Tuning an antibody Fv against a Rhizobiaceae core-binding domain

The most distinctive residue at this site is an arginine near the start of a helix, just past a short loop, facing the antibody's CDR-H3. The target is a core-binding (CB) domain-containing protein from Rhizobiaceae, possibly just one domain of it. All structures and binding effects here are computed rather than measured.

Target sequence: MTLGELADRYRLELQDESVGVRKSWEEMFRYTFRHYSAETELNSFDLDALSDRMLSADMNPRIVEGYTKRWLDLLEWARST

Starting Fv: VH: QVQLQESGPGLVKPSETLSLTCTVSGFSVSDYALHWVRQAPGKGLEWLGVIYNKGTKYYNTPFTSRLTISVDTSKNQFSLKLSSVTAADTAVYYCARDDGLGLVHWGQGTLVTVSS VL: EIVLTQSPDFQSVTPKEKVTITCRASQSVEDELHWYQQKPDQSPKLLIKHASTLESGIPSRFSGSGSGTDFTLTINSLEAEDAATYYCQQSFTSRSTFGQGTKLEIK

H: and L: mark the antibody's heavy and light chains, numbered sequentially along each, and target residues have no prefix. Each round is compared with the parent sequence, meaning the best design so far.

Round 1 mutates H:Lys57 to Thr and L:Ser94 to Trp. The lysine has no steady contact, while the serine hydrogen-bonds to Asp58 through backbone and side chain. The variant is a stronger predicted binder and becomes the parent sequence. Trp keeps the backbone bond and lies against Asp58, although L:Arg95 loses its salt bridge there. H:Thr57 makes no steady contact, but this round cannot divide the credit.

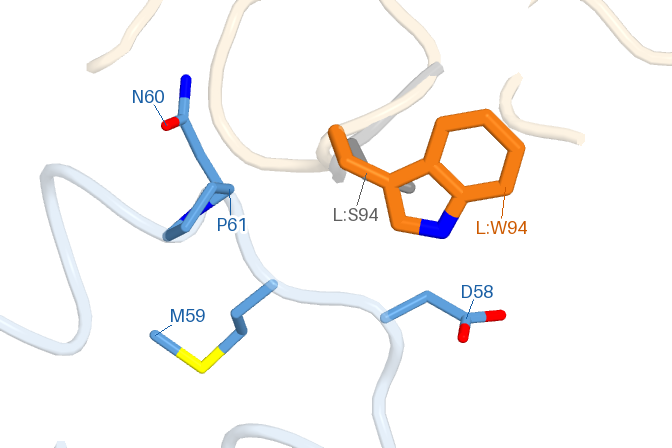
L:Ser94 to Trp beside Asp58 to Pro61, with the old side chain gray, the new one orange and target residues blue. The close-ups each come from a single predicted structure, whose polar contacts are dashed; the discussion ignores those that don't recur across predictions.

For round 2, let's talk about H:Leu34 to Asn, at a CDR-H1 position without steady target contact. It badly hurts predicted binding, and no reliable complex emerges. Contacts don't explain this; perhaps a polar side chain disturbs the antibody's own packing.

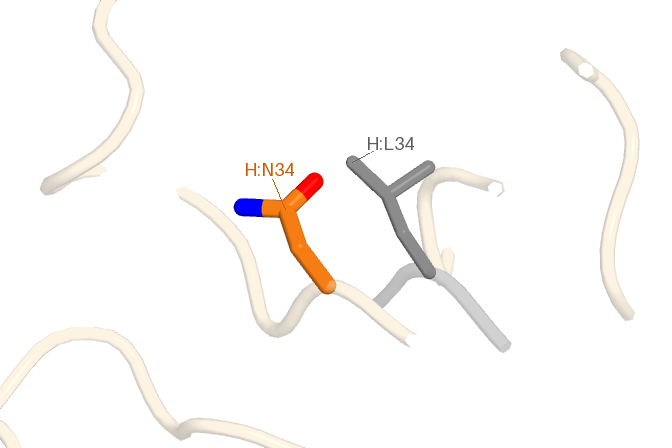
H:Leu34 to Asn, with no target residue close enough to draw.

Round 3 changes L:Thr93, which rests against Asp58, to Leu. This seems to hurt modelled binding. Leucine rests against the same residue, so the contacts offer no clear reason.

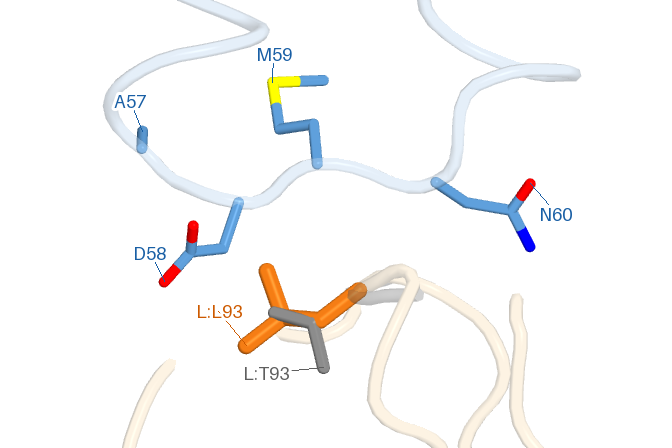
L:Thr93 to Leu near Ala57, Asp58 and Met59.

Round 4 pairs L:Asp31 to His with L:Trp94 to Thr. The aspartate touches Lys23, salt-bridges Arg30 and sits near the like-charged Glu27; the tryptophan holds Asp58. Honestly, the prediction looks like a step backward. His touches Glu27 but lacks the Arg30 bridge, and L:His50 stops packing against Lys23. Thr hydrogen-bonds to Asp58 and the L:Arg95 bridge returns, evidently without making up the loss. Either mutation could be responsible.

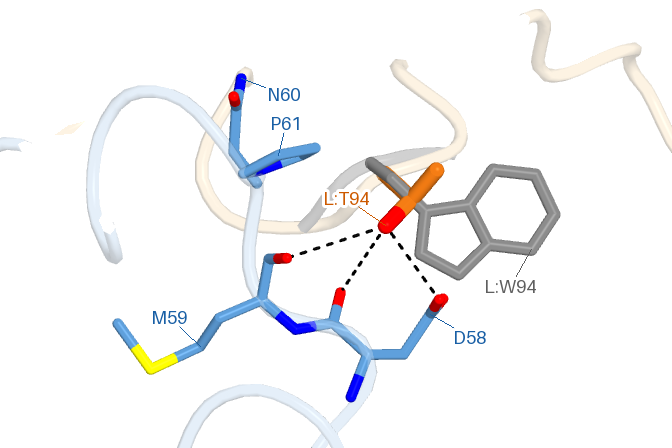
L:Trp94 to Thr beside Asp58, Met59 and Asn60.

Round 5 takes H:Gly100, whose backbone hydrogen-bonds to Arg62, to Tyr. Predicted binding drops. That bond disappears, the ring only grazes Arg70, and L:His50 loses its packing with Lys23. Glycine may permit a CDR-H3 shape that tyrosine resists.

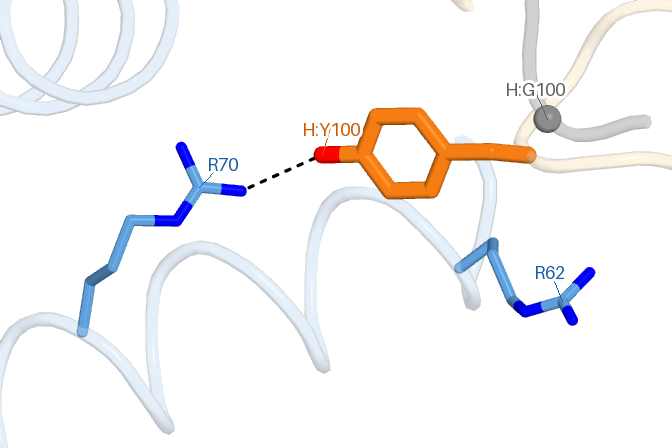
H:Gly100 to Tyr with Arg62 and Arg70.

Round 6 mutates L:Trp94 to Gln, replacing the ring that covers Asp58. This variant is expected to be a much weaker binder, and it finds no dependable placement. A flexible amide probably cannot replace the broad surface of the indole.

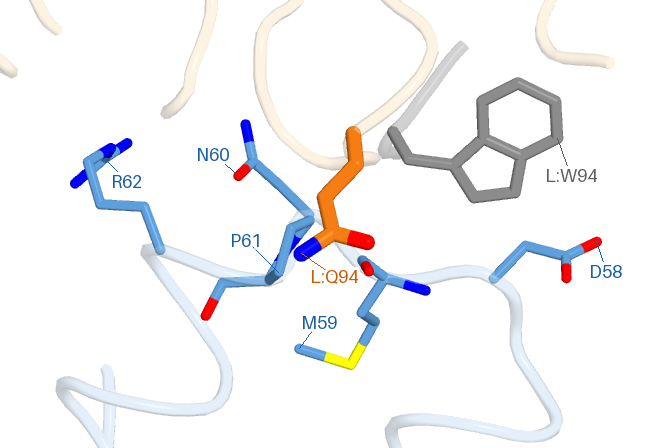
L:Trp94 to Gln, overlaid on the earlier design's pose, near Asp58 to Arg62.

Round 7 brings us to L:Asp31 to Lys plus L:Trp94 to Arg, replacing partners of Arg30 and Asp58 respectively. The pair severely hurts computed binding, leaving no trustworthy pose. Lysine might be repelled by Lys23 and Arg30, but its effect is not isolated.

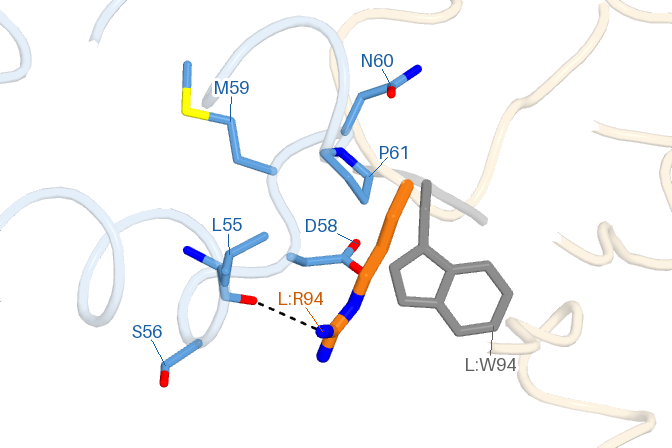
L:Trp94 to Arg near Leu55, Ser56 and Asp58.

Round 8 combines H:Tyr58 to His and L:Glu32 to Arg. The tyrosine leans on Pro61; the glutamate touches Ile63, salt-bridges Arg62 and lies near Glu27. The combination seems to hurt predicted binding greatly, and the complex is uncertain. Repulsion from Arg62 and reduced cover for Pro61 are both plausible causes.

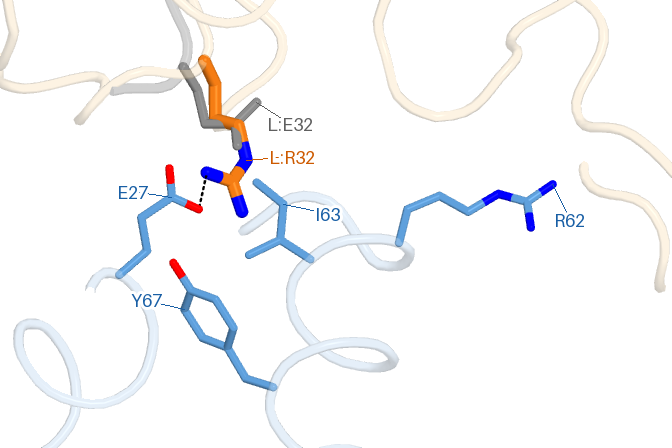
L:Glu32 to Arg among Glu27, Arg62, Ile63 and Tyr67.

Round 9 tries L:Trp94 to Arg alone, at the Asp58 contact. The modelled mutant looks like a big step backward, with no convincing pose. A nearby acid does not guarantee a useful salt bridge, and as with Gln, a long, flexible side chain seems ill suited here. This mutation could by itself account for round 7.

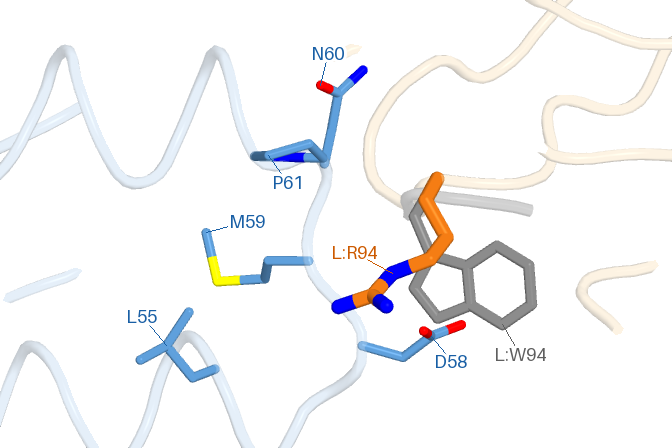
L:Trp94 to Arg beside Leu55, Asp58 and Met59.

Round 10 changes L:Asp31 to Ser, removing the carboxylate that sits among Lys23, Glu27 and Arg30. Predicted binding rises, and the mutation joins the parent sequence. Serine gives up the Arg30 bridge and hydrogen-bonds to Glu27. Turning repulsion between two acids into a hydrogen bond apparently outweighs that loss.

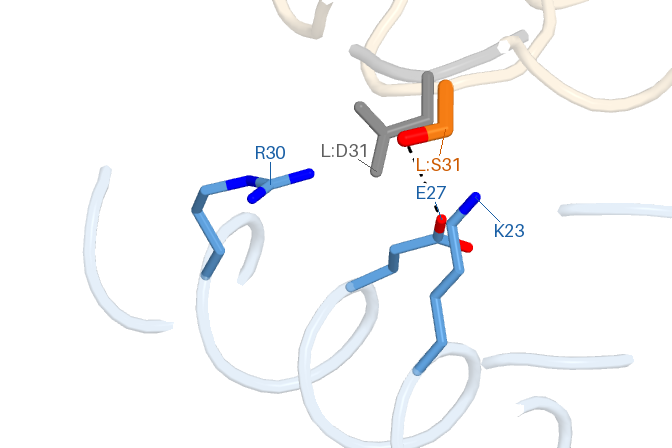
L:Asp31 to Ser with Lys23, Glu27 and Arg30.

Round 11 mutates H:Asp98 to Ser and L:Phe92 to Ile. The aspartate salt-bridges Arg62, while the phenylalanine nestles against Tyr31 and Met59 and shares a backbone hydrogen bond with Asn60. The variant is a far weaker predicted binder, without a reliable pose. Losing either the charge or the aromatic ring could explain it.

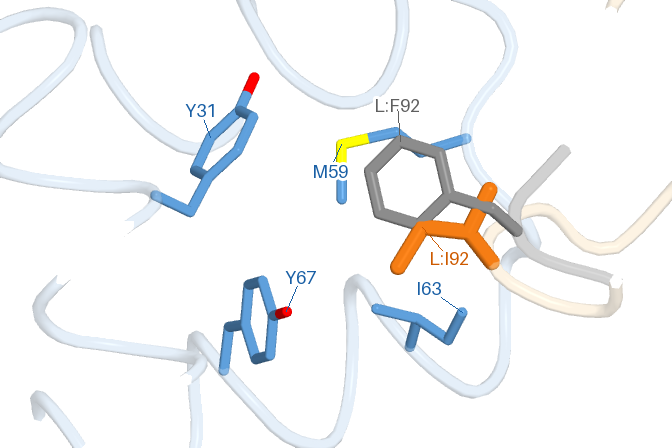
L:Phe92 to Ile, overlaid on the earlier design's pose, near Tyr31, Met59 and Ile63.

For round 12, consider H:Asp98 to Gln with L:Glu30 to Asp. The original acids pair with arginines, H:Asp98 with Arg62 and L:Glu30 with Arg30 and Arg34. The change sharply hurts modelled binding, and no settled complex results. Gln lacks the charge and Asp may lack the reach, though their effects cannot be separated.

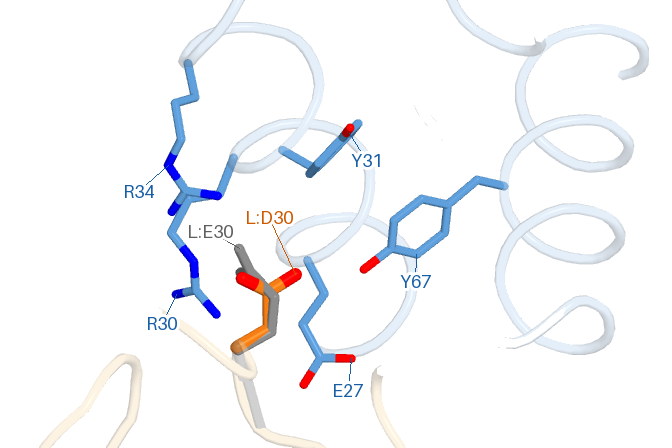
L:Glu30 to Asp, overlaid on the earlier design's pose, near Arg30 and Arg34.

Round 13 takes L:Glu32, which touches Ile63 and lies close to Glu27, to Asn. It seems to help predicted binding and is carried forward. Asn keeps the Ile63 contact, and L:His50 now settles against Glu27. As in round 10, the likely benefit is less negative charge facing that glutamate.

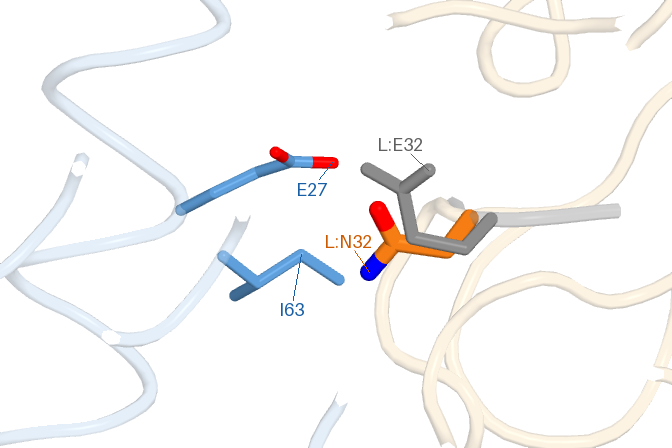
L:Glu32 to Asn with Glu27 and Ile63.

Round 14 pairs L:Glu30 to Thr with L:Ala51 to His. The glutamate salt-bridges Arg34, and the alanine has no steady contact. Honestly, this looks like a major setback in the prediction. Thr merely brushes Glu27, and although the new histidine meets Lys23, L:His50 loses its hydrogen bonds to Lys23 and Glu27. Both the missing bridge and crowding in CDR-L2 are suspects.

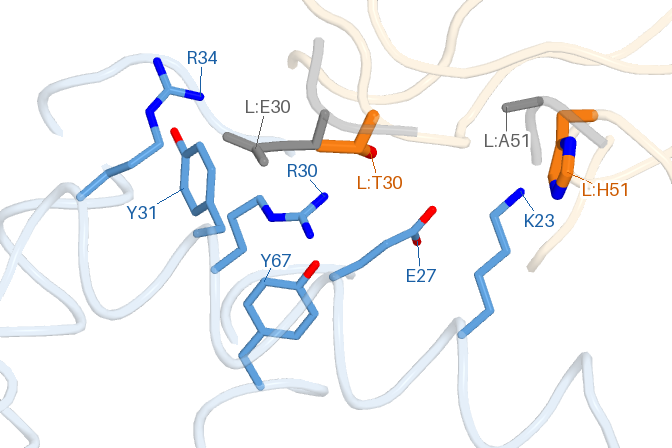
L:Glu30 to Thr and L:Ala51 to His with Lys23, Glu27, Arg30 and Arg34.

Round 15 changes H:Tyr52 to Arg and L:Thr53 to Met. The tyrosine hydrogen-bonds to Asn60 and covers Pro61, while the threonine only just reaches Lys23. Computed binding drops steeply, with no credible placement. Aromatic rings pack well against proline, so losing the tyrosine is a plausible but unproven cause.

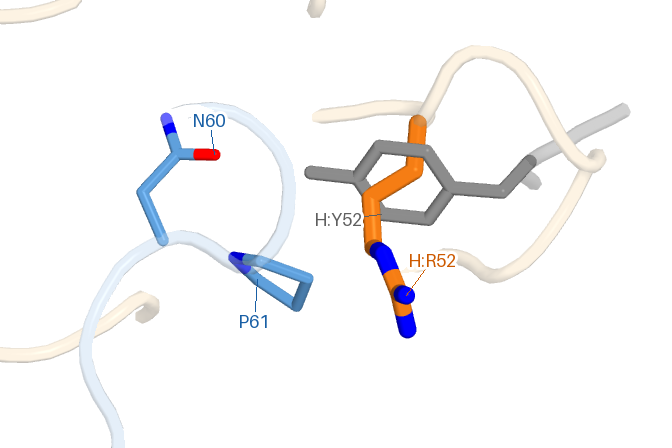
H:Tyr52 to Arg beside Asn60 and Pro61.

Round 16 mutates H:Asp98 to Glu and H:Gly102 to Pro. The aspartate pairs with Arg62; the glycine has no steady contact. The variant is predicted to bind more strongly, and both mutations enter the parent sequence. Glu keeps the salt bridge, H:Tyr52 gains contact with Arg62, H:Leu101 with Ile63, and L:Trp94 adds a hydrogen bond to Asp58. Meanwhile L:His50 loses contacts with Lys23 and Glu27. The longer acid may reseat CDR-H3, or the proline may stiffen it without touching the target.

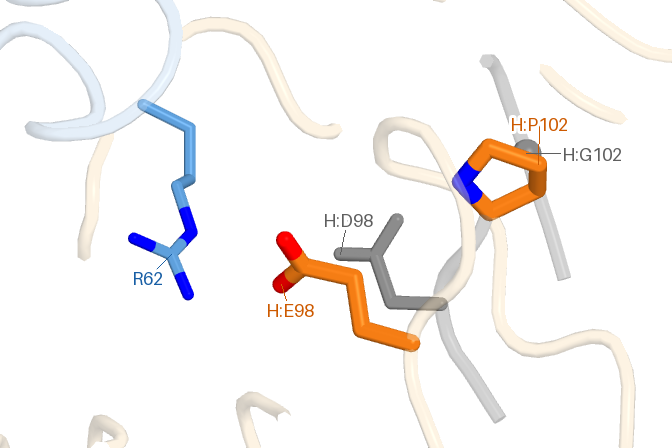
H:Asp98 to Glu and H:Gly102 to Pro with Arg62.

In round 17, let's look at H:Tyr52 to His with L:Phe92 to Arg. The tyrosine lies against Pro61 and Arg62, and the phenylalanine against Met59, with its backbone bonded to Asn60. The pair does heavy damage to predicted binding and yields no reliable pose. Both positions probably prefer large aromatic rings, although neither has been mutated alone.

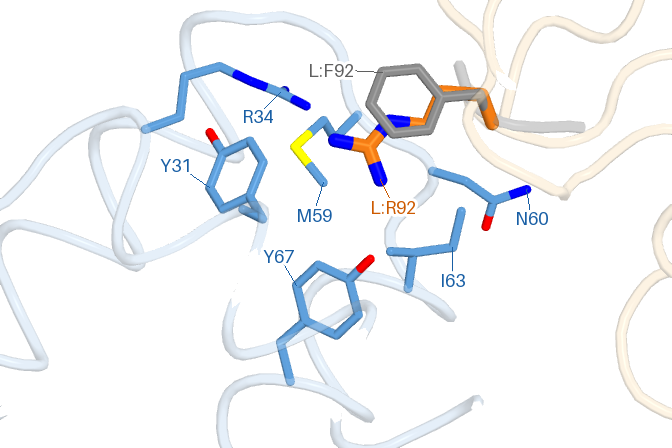
L:Phe92 to Arg, overlaid on the earlier design's pose, near Tyr31, Met59 and Asn60.

Round 18 combines H:Ala33 to Trp and L:Thr93 to Tyr. The alanine skims Arg62, and the threonine rests on Asp58. Together they seem not to matter for modelled binding, so the parent sequence stays. Trp takes over the Pro61 and Arg62 contacts from H:Tyr52, while the new tyrosine meets Ala57 and Met59. H:Gly100 gains a backbone bond to Arg62 and L:Phe92 reaches Ile63, but gains and losses may simply cancel.

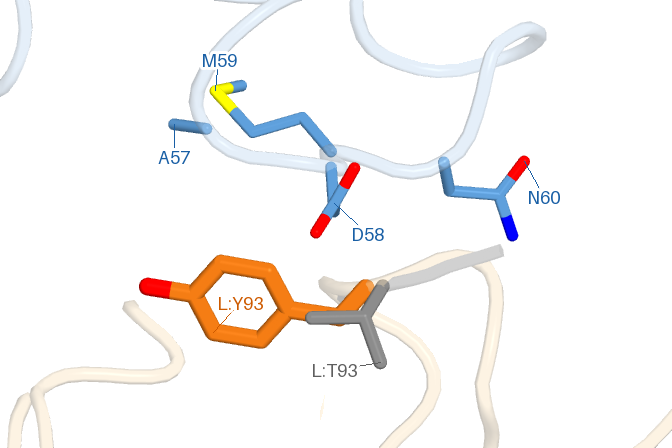
L:Thr93 to Tyr near Ala57, Asp58 and Met59.

The best design overall comes from round 16 and carries H:Lys57 to Thr, H:Asp98 to Glu, H:Gly102 to Pro, L:Asp31 to Ser, L:Glu32 to Asn and L:Ser94 to Trp. It is predicted to bind far better than the starting Fv, with moderate confidence in the modelled interface.

Final Fv: VH: QVQLQESGPGLVKPSETLSLTCTVSGFSVSDYALHWVRQAPGKGLEWLGVIYNKGTTYYNTPFTSRLTISVDTSKNQFSLKLSSVTAADTAVYYCAREDGLPLVHWGQGTLVTVSS VL: EIVLTQSPDFQSVTPKEKVTITCRASQSVESNLHWYQQKPDQSPKLLIKHASTLESGIPSRFSGSGSGTDFTLTINSLEAEDAATYYCQQSFTWRSTFGQGTKLEIK

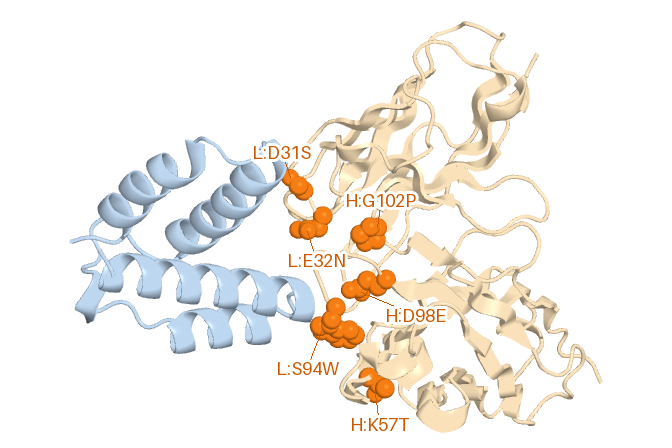
The whole final complex, with the target pale blue, the binder pale orange and side chains that differ from the start as orange spheres.

So what does this target want? Along Asp58 to Pro61, the predictions favor aromatic packing backed by main-chain hydrogen bonds: L:Trp94 on Asp58, L:Phe92 on Met59, the backbones of L:Ser91 and L:Phe92 at Asn60, and H:Tyr52 and H:Tyr58 on Pro61. They favor acids opposite the arginines, with L:Glu30 spanning Arg30 and Arg34, and H:Glu98 meeting Arg62 from a loop that includes H:Leu101 and H:Pro102. Near Glu27, they favor small, neutral polar side chains, namely L:Ser31 and L:Asn32, over acids.

The single mutations argue against Gln or Arg in place of L:Trp94, Tyr in place of H:Gly100, Leu in place of L:Thr93 and Asn in place of H:Leu34. The predictions also discourage neutralizing H:Glu98, shortening L:Glu30 or replacing the other interface aromatics, though that evidence comes only from paired mutations.